# A nanobody interface on S-adenosylmethionine decarboxylase proenzyme

This site on S-adenosylmethionine decarboxylase proenzyme mixes aromatic rings and prolines with charged side chains and exposed loop backbone. A binder has to cover the nonpolar surfaces without leaving polar groups buried and unpaired. All structures and binding effects described here come from computation rather than experiment.

Target sequence: MGIHIIAEFLGVSPEKISKVEKLREILDRVVAKSNLHVISSSFHQFEPYGVSAVYLLSESHLSIHTWPEHSYAALDIFTCGKNGPAFKAFKLLVEELQPKTVKKKVIRREFLERKSGN

Starting nanobody: QVQLQESGGGLVQPGGSLRLSCAASGFNFNEGAMSWVRQAPGEGREWVSSIFLREGIAFYADSVKGRFTIARDNVKNTLYLLMDSLKSDDTAVYYCAKPGPGLGRPGSYAYWGQGTQVTVSS

This is the structural model for those sequences.
Amino acid sequence: MGIHIIAEFLGVSPEKISKVEKLREILDRVVAKSNLHVISSSFHQFEPYGVSAVYLLSESHLSIHTWPEHSYAALDIFTCGKNGPAFKAFKLLVEELQPKTVKKKVIRREFLERKSGN
Amino acid sequence: QVQLQESGGGLVQPGGSLRLSCAASGFNFNEGAMSWVRQAPGEGREWVSSIFLREGIAFYADSVKGRFTIARDNVKNTLYLLMDSLKSDDTAVYYCAKPGPGLGRPGSYAYWGQGTQVTVSS
């Protein structure tokens, strides 16, 4: 079973999300503190600002895309397990990026058919 | 309607200074970002500097750091580029630019001024 979090961060300071160097520092702390195992990561710096980043994890992935001109970031976190690191990583991202508003959707990913009366 | 009009270009000798202005109208000059972009003859457009209008946070291309200053005046709805220590490589048409209202490619611009020529004499 996997946990997939899709979120909109609104009202994020442009300083935190404009450049790869700053955002990488933030994301590296989040994944480390969430006990996530990073296989690799990829970052793209848009000119003059804006970042797309993807972390490939043993447990799946974490991605973020930023539009500093709108104080906005779009997040996608997918990890294994019901109480997995996805919720911890999400909480830490909120603490680091300090958005004024968060919109969140949680999707449970399963390949086994659920039975009534569990 | 968003309107942007640059002024203040001209001929200047190497080592000289110049101030460009961009008069802006048709939007809330307290939100979002604005940029200066330049284009030298026969070259593509090169980003110079951006400012986030509410926060006053500014970014600069490496080629102009320490020499150029972006500023804004929210009372006059005017963006400035203060250029010091000008070099021949700074010769270009300078544009102010603004992103559009929707989510496009990060850092893209929907609105442009007509440009103002800066020529650094040899």

Numbering is sequential along each chain, not by an antibody scheme. All mutations are in the binder, and each candidate is built on, and compared with, the best design so far.

## CDR3 and the aromatic patch

The first candidate, Pro106Trp, replaces a CDR3 proline that rests against target Phe46 and Trp67. It ranks about the same and is not kept. The tryptophan touches only Phe46, and binder Gly104 and Gly107 lose their backbone hydrogen bonds to the target. The larger ring may offset those losses.

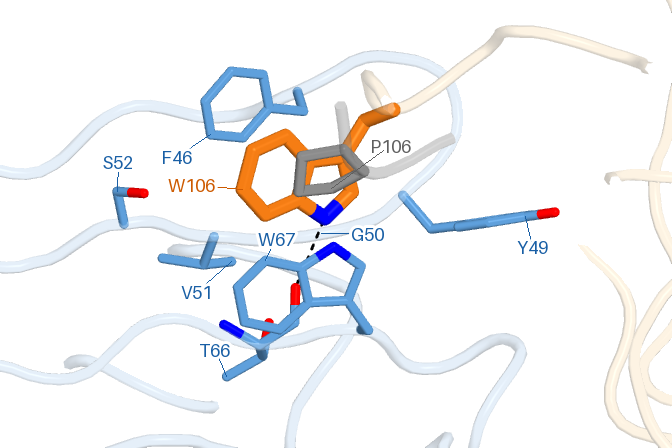
Pro106Trp, with the old side chain gray, the new one orange, and target residues including Phe46 and Trp67 blue. In every panel, a dashed line is a polar contact in that particular model; the text follows the consensus of the predictions, so the two can differ.

Gly102Tyr + Pro106His changes the same proline and a glycine whose backbone hydrogen-bonds to target His70. The ranking is again essentially unchanged, so the starting design stays. The histidine preserves both aromatic contacts, perhaps standing in for the proline ring, while the tyrosine only grazes His70. Binder Arg105 leaves target Phe46, and binder Gly107 loses its bond to target Glu69.

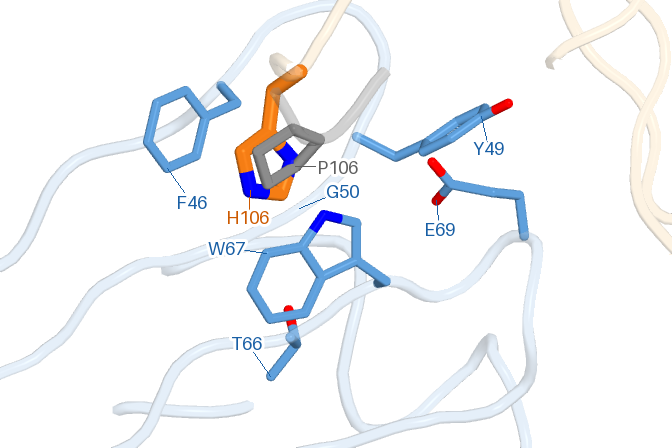
Pro106His among target Phe46, Tyr49, Trp67 and Glu69.

Ser35Asn + Leu103Gln alters a CDR1 serine that brushes target Pro48 and Tyr49, and a CDR3 leucine nestled against target Trp67, His70 and Tyr72. The predicted loss is large, and the binder cannot be placed reliably. A polar amide probably suits that aromatic patch poorly, but neither mutation is tested alone.

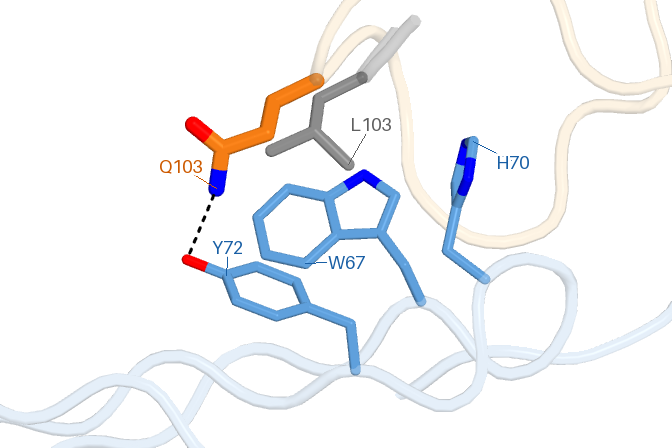
Leu103Gln beside target Trp67, His70 and Tyr72.

Gly102Glu changes only the glycine bonded to target His70. It ranks better and is carried forward. The glutamate hardly reaches His70, but the binder shifts. Its framework Arg45 and Glu46 gain backbone hydrogen bonds to target Tyr49, and its Trp47 moves from target Pro48 to Pro14. Binder Ser50 and Phe52 give up their packing on target Tyr49 and Pro14, respectively. The benefit may come from this reseating more than from any glutamate contact.

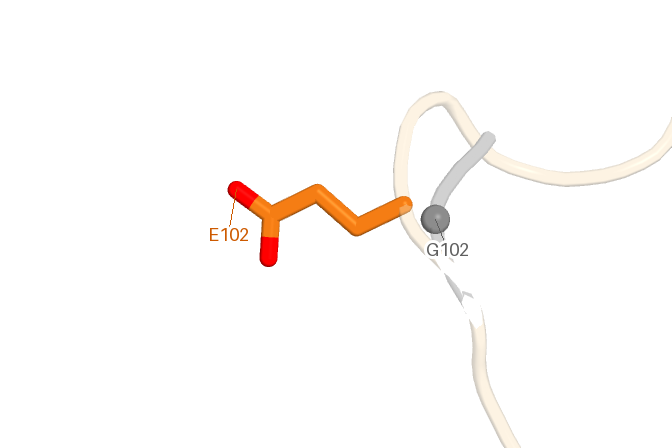
Gly102Glu, with no target residue near enough to be drawn.

## CDR1, CDR2 and the surroundings of target Glu69

Ala33Val enlarges a CDR1 residue that now lightly touches target Glu69. This candidate is predicted to bind far more weakly. Valine meets target Tyr49 and Glu69, but the binder moves and the newly acquired framework contacts disappear, suggesting there is little room here.

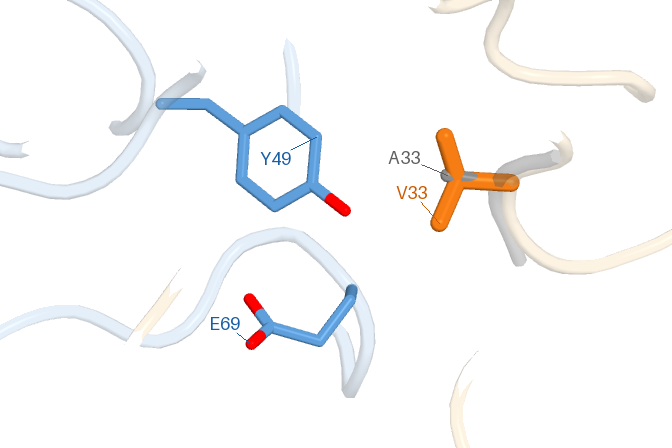
Ala33Val near target Tyr49 and Glu69, with the old binder laid onto the new pose.

Ile57His + Ser108Thr replaces a CDR2 isoleucine lying against target Lys100 and a CDR3 serine whose backbone bonds to target Glu69. The pair brings a predicted gain, and both mutations are kept. Histidine stays against Lys100, threonine barely meets Glu69, and binder Glu46 loses its bond to target Tyr49. These contacts do not explain the gain, and neither mutation can be credited separately.

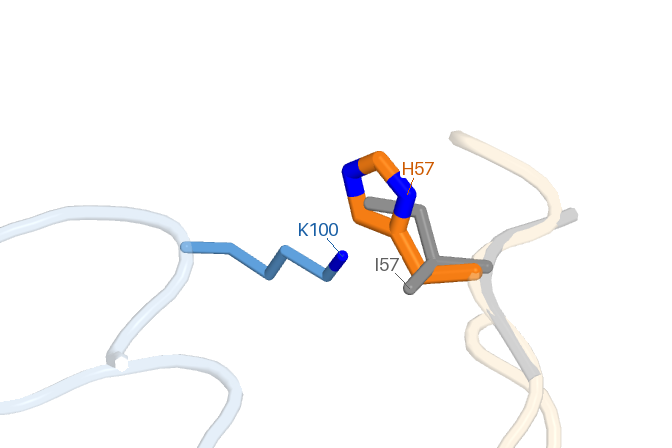
Ile57His next to target Lys100.

His57Asp puts an acid in place of the histidine touching target Lys100. The ranking hardly moves, and histidine is retained. Aspartate contacts the lysine without a modelled salt bridge, so opposite charge alone seems to add little.

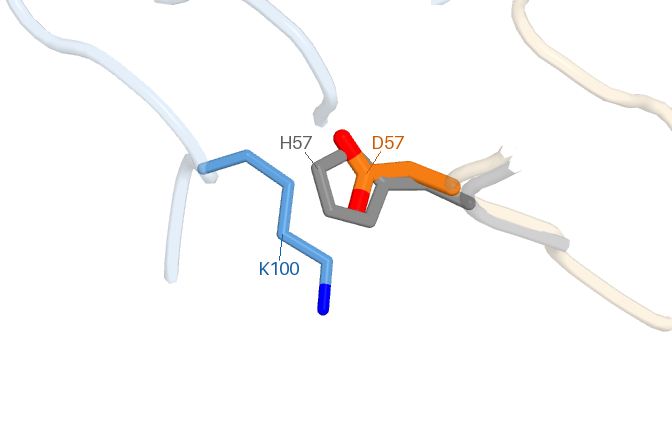
His57Asp next to target Lys100.

Ser50Trp introduces a large ring at a CDR2 serine that skims target Pro14. It is far inferior by the score. The new ring lies on target Tyr49, while binder Trp47 abandons target Tyr49 and Pro14 for Pro48 as the pose shifts. The two tryptophans appear to compete for one surface.

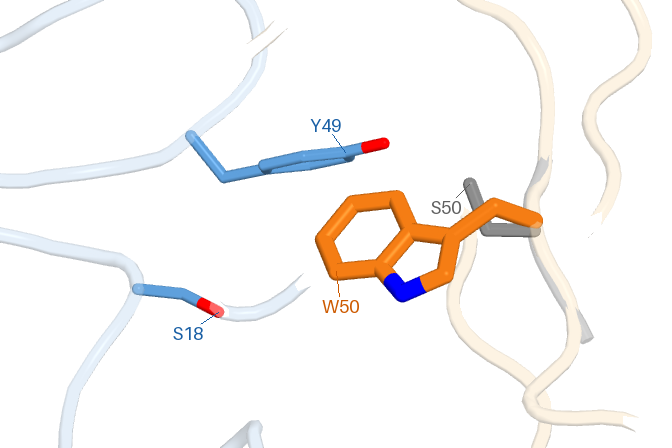
Ser50Trp near target Ser18 and Tyr49, with the old binder laid onto the new pose.

## The CDR3 backbone and its flanking side chains

Gly107Lys adds a side chain where the binder's backbone hydrogen-bonds to target Glu69 and to the backbone of target Tyr49. A large predicted loss follows. Lysine touches both residues and forms a salt bridge with Glu69, but the backbone bonds are gone. In the shifted pose, binder Trp47 leaves target Tyr49 and binder Asp62 leaves target Glu15. The ion pair apparently cannot replace the close approach that glycine allows.

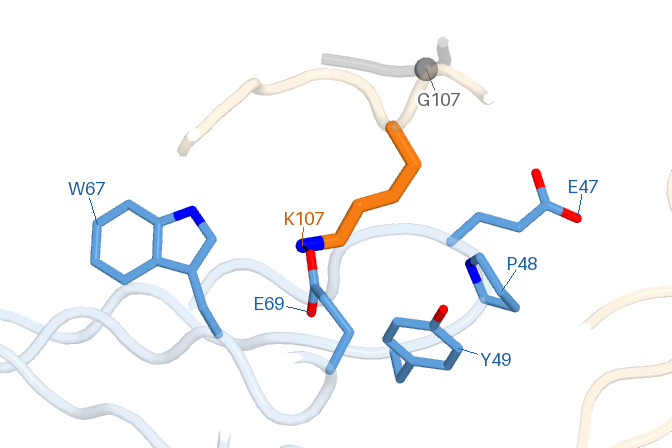
Gly107Lys near target Tyr49, Trp67 and Glu69, with the old binder laid onto the new pose.

Arg105Phe removes an arginine that leans on target Phe46 and hydrogen-bonds to the backbone of target Glu47. The candidate ranks far worse. It adopts a different pose, in which phenylalanine finds no lasting contact. The ring's inability to donate that hydrogen bond is a plausible cause.

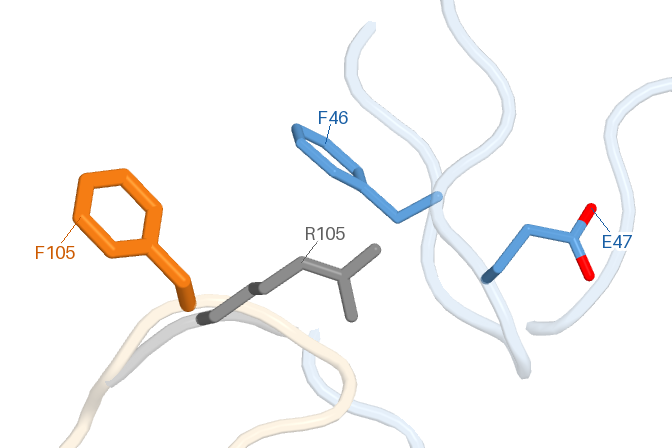
Arg105Phe with target Phe46 and Glu47.

Leu103Tyr + Gly107His changes the leucine on target Trp67, His70 and Tyr72, along with the glycine bonded to target Tyr49 and Glu69. Predicted binding is much weaker, and no dependable pose emerges. Losing the glycine could be enough, as Gly107Lys suggests, so the tyrosine's own effect is unknown.

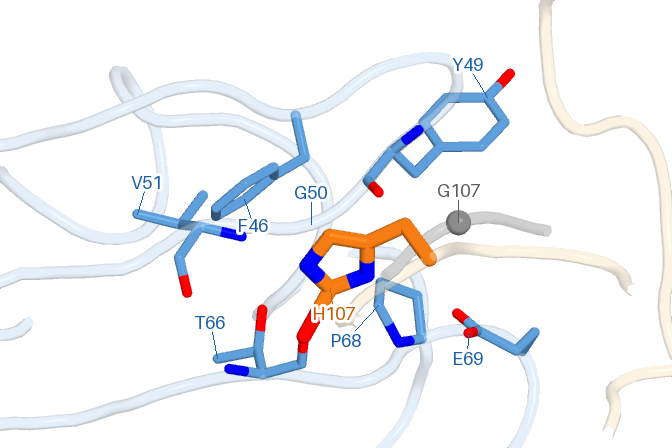
Gly107His among target Phe46, Tyr49, Pro68 and Glu69.

Pro106Leu places a branched side chain at the proline touching target Phe46 and Trp67. By the score, it is greatly inferior. The binder docks differently, with leucine against target Glu47. Since tryptophan and histidine are tolerated, a ring may matter more than proline itself, although those candidates precede the shift in pose.

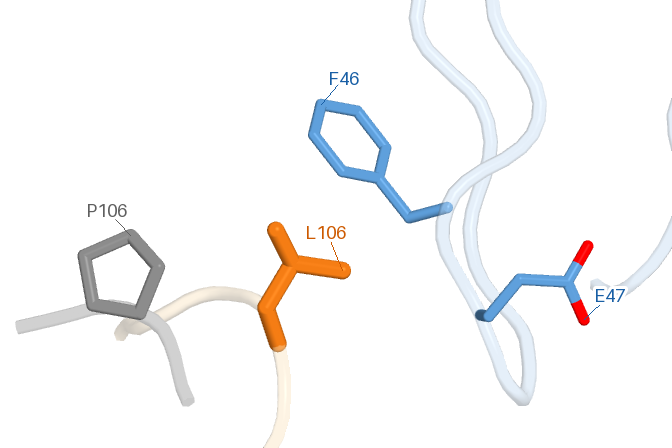
Pro106Leu near target Phe46 and Glu47, with the old binder laid onto the new pose.

Gly107Asn + Tyr109Asn replaces the glycine bonded to target Tyr49 and Glu69, and a tyrosine resting on Glu69. This pair ranks much worse. In a different pose, binder Asn107 touches and hydrogen-bonds to target Tyr49, while binder Asn109 has no stable partner. The result again fits a need for glycine, though losing the tyrosine may contribute.

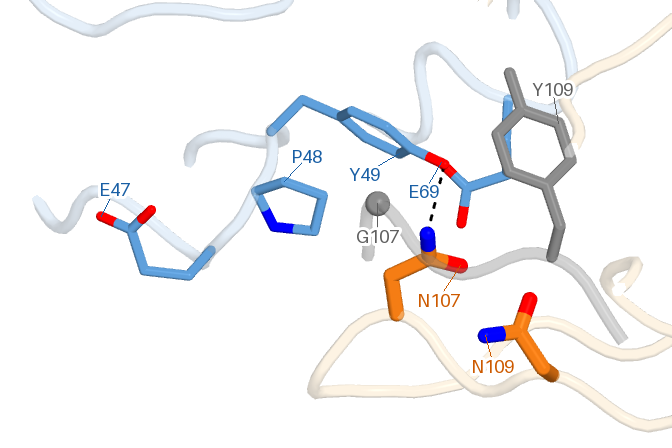
Gly107Asn + Tyr109Asn with target Glu47, Pro48, Tyr49 and Glu69.

## The surface around target Gly11 and Ser71

Phe52Met exchanges a CDR2 ring touching target Gly11 and Ser71 for a flexible chain. The candidate is predicted to bind more tightly and becomes the best design so far. Methionine keeps only the Gly11 contact. It may fit with less strain, but the contacts alone do not explain the gain.

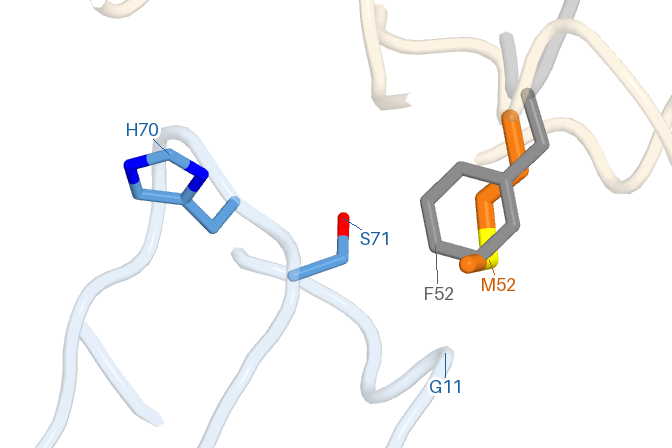
Phe52Met beside target Gly11, His70 and Ser71.

Phe59Lys replaces a CDR2 ring spanning target Gly11, Val12, Ser13, Pro14 and Lys100. The outcome is a large predicted loss, with no trustworthy placement of the binder. The likely costs are the missing flat surface and a positive charge brought near target Lys100.

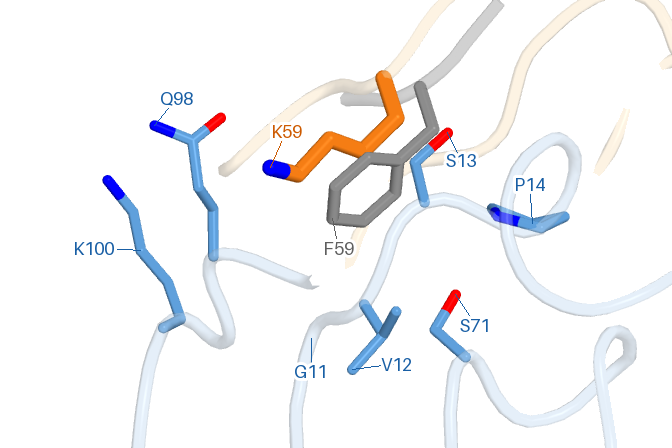
Phe59Lys with target Gly11 through Pro14 and Lys100.

Ala33Lys lengthens the CDR1 alanine at the edge of target Glu69. It ranks far worse. Lysine lies along target Glu69, His70 and Ser71, and hydrogen-bonds to Ser71 and the backbone of target Pro68 and Glu69, but binder Thr108 loses its backbone bond to Glu69. As with valine, added bulk seems to disturb contacts worth more than those it makes.

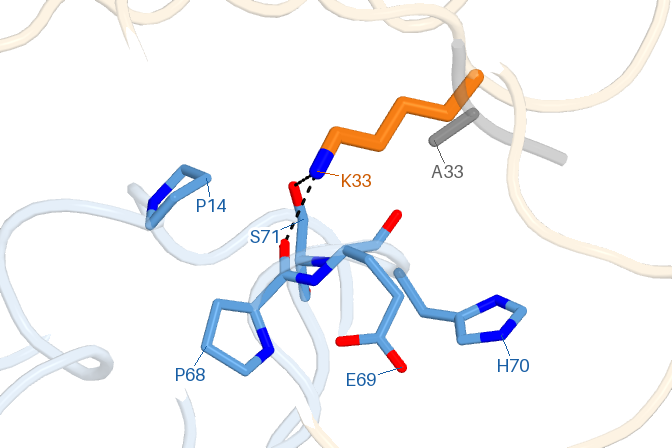
Ala33Lys among target Pro68, Glu69, His70 and Ser71.

Phe59His + Thr108Asn changes the ring covering target Gly11 through Pro14 and Lys100, and the threonine whose backbone bonds to target Glu69. The pair is inferior by the score and is not kept. Asparagine preserves the backbone bond. Histidine still covers Gly11 through Pro14 and bonds to the Gly11 backbone, but misses Lys100. A smaller, more polar ring may be responsible, although its effect is not isolated.

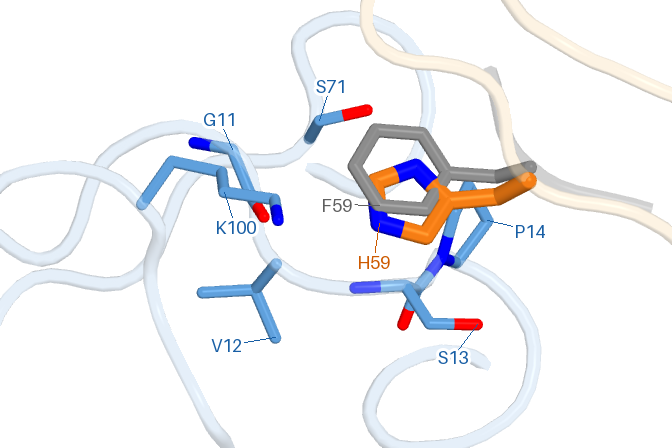
Phe59His with target Gly11 through Pro14, Ser71 and Lys100.

## The interface as a whole

The best design overall carries Phe52Met + Ile57His + Gly102Glu + Ser108Thr and ranks far better than the start.

Its sequence: QVQLQESGGGLVQPGGSLRLSCAASGFNFNEGAMSWVRQAPGEGREWVSSIMLREGHAFYADSVKGRFTIARDNVKNTLYLLMDSLKSDDTAVYYCAKPGPELGRPGTYAYWGQGTQVTVSS

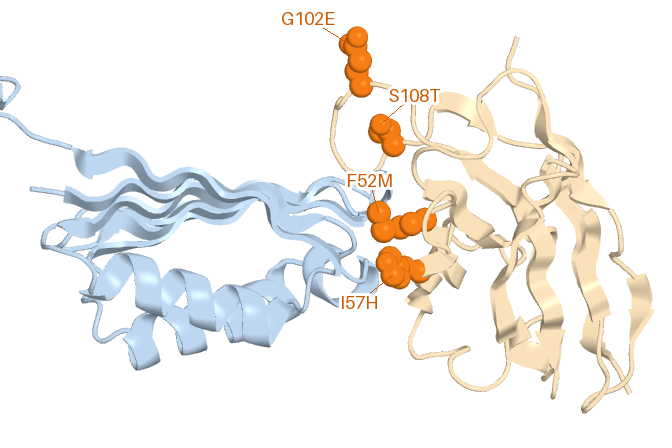
The final complex, with the target pale blue, the binder pale orange, and side chains that differ from the start as orange spheres.

The predictions favor a CDR3 that combines nonpolar packing with backbone hydrogen bonds. Binder Leu103 covers target Trp67, His70 and Tyr72, a ring at binder position 106 meets target Phe46, and binder Arg105 supplies both packing and a hydrogen bond donor. Binder Gly104, Gly107 and Thr108 offer their backbones to target Trp67, Tyr49 and Glu69, with binder Pro99 and Tyr109 flanking that glutamate.

Elsewhere on the binder, the predictions favor Trp47 against target Pro14 and Tyr49, a nonpolar aromatic ring at position 59, and methionine over phenylalanine at 52. Glutamate is preferred at 102, apparently indirectly, while 57 accepts histidine or aspartate. They argue against bulk at binder positions 33 and 50, a side chain at 107, lysine at 59 and, less certainly, a polar residue at 103. On this target, new side-chain contacts are generally not predicted to repay disruption of the CDR3 backbone bonds or the framework packing.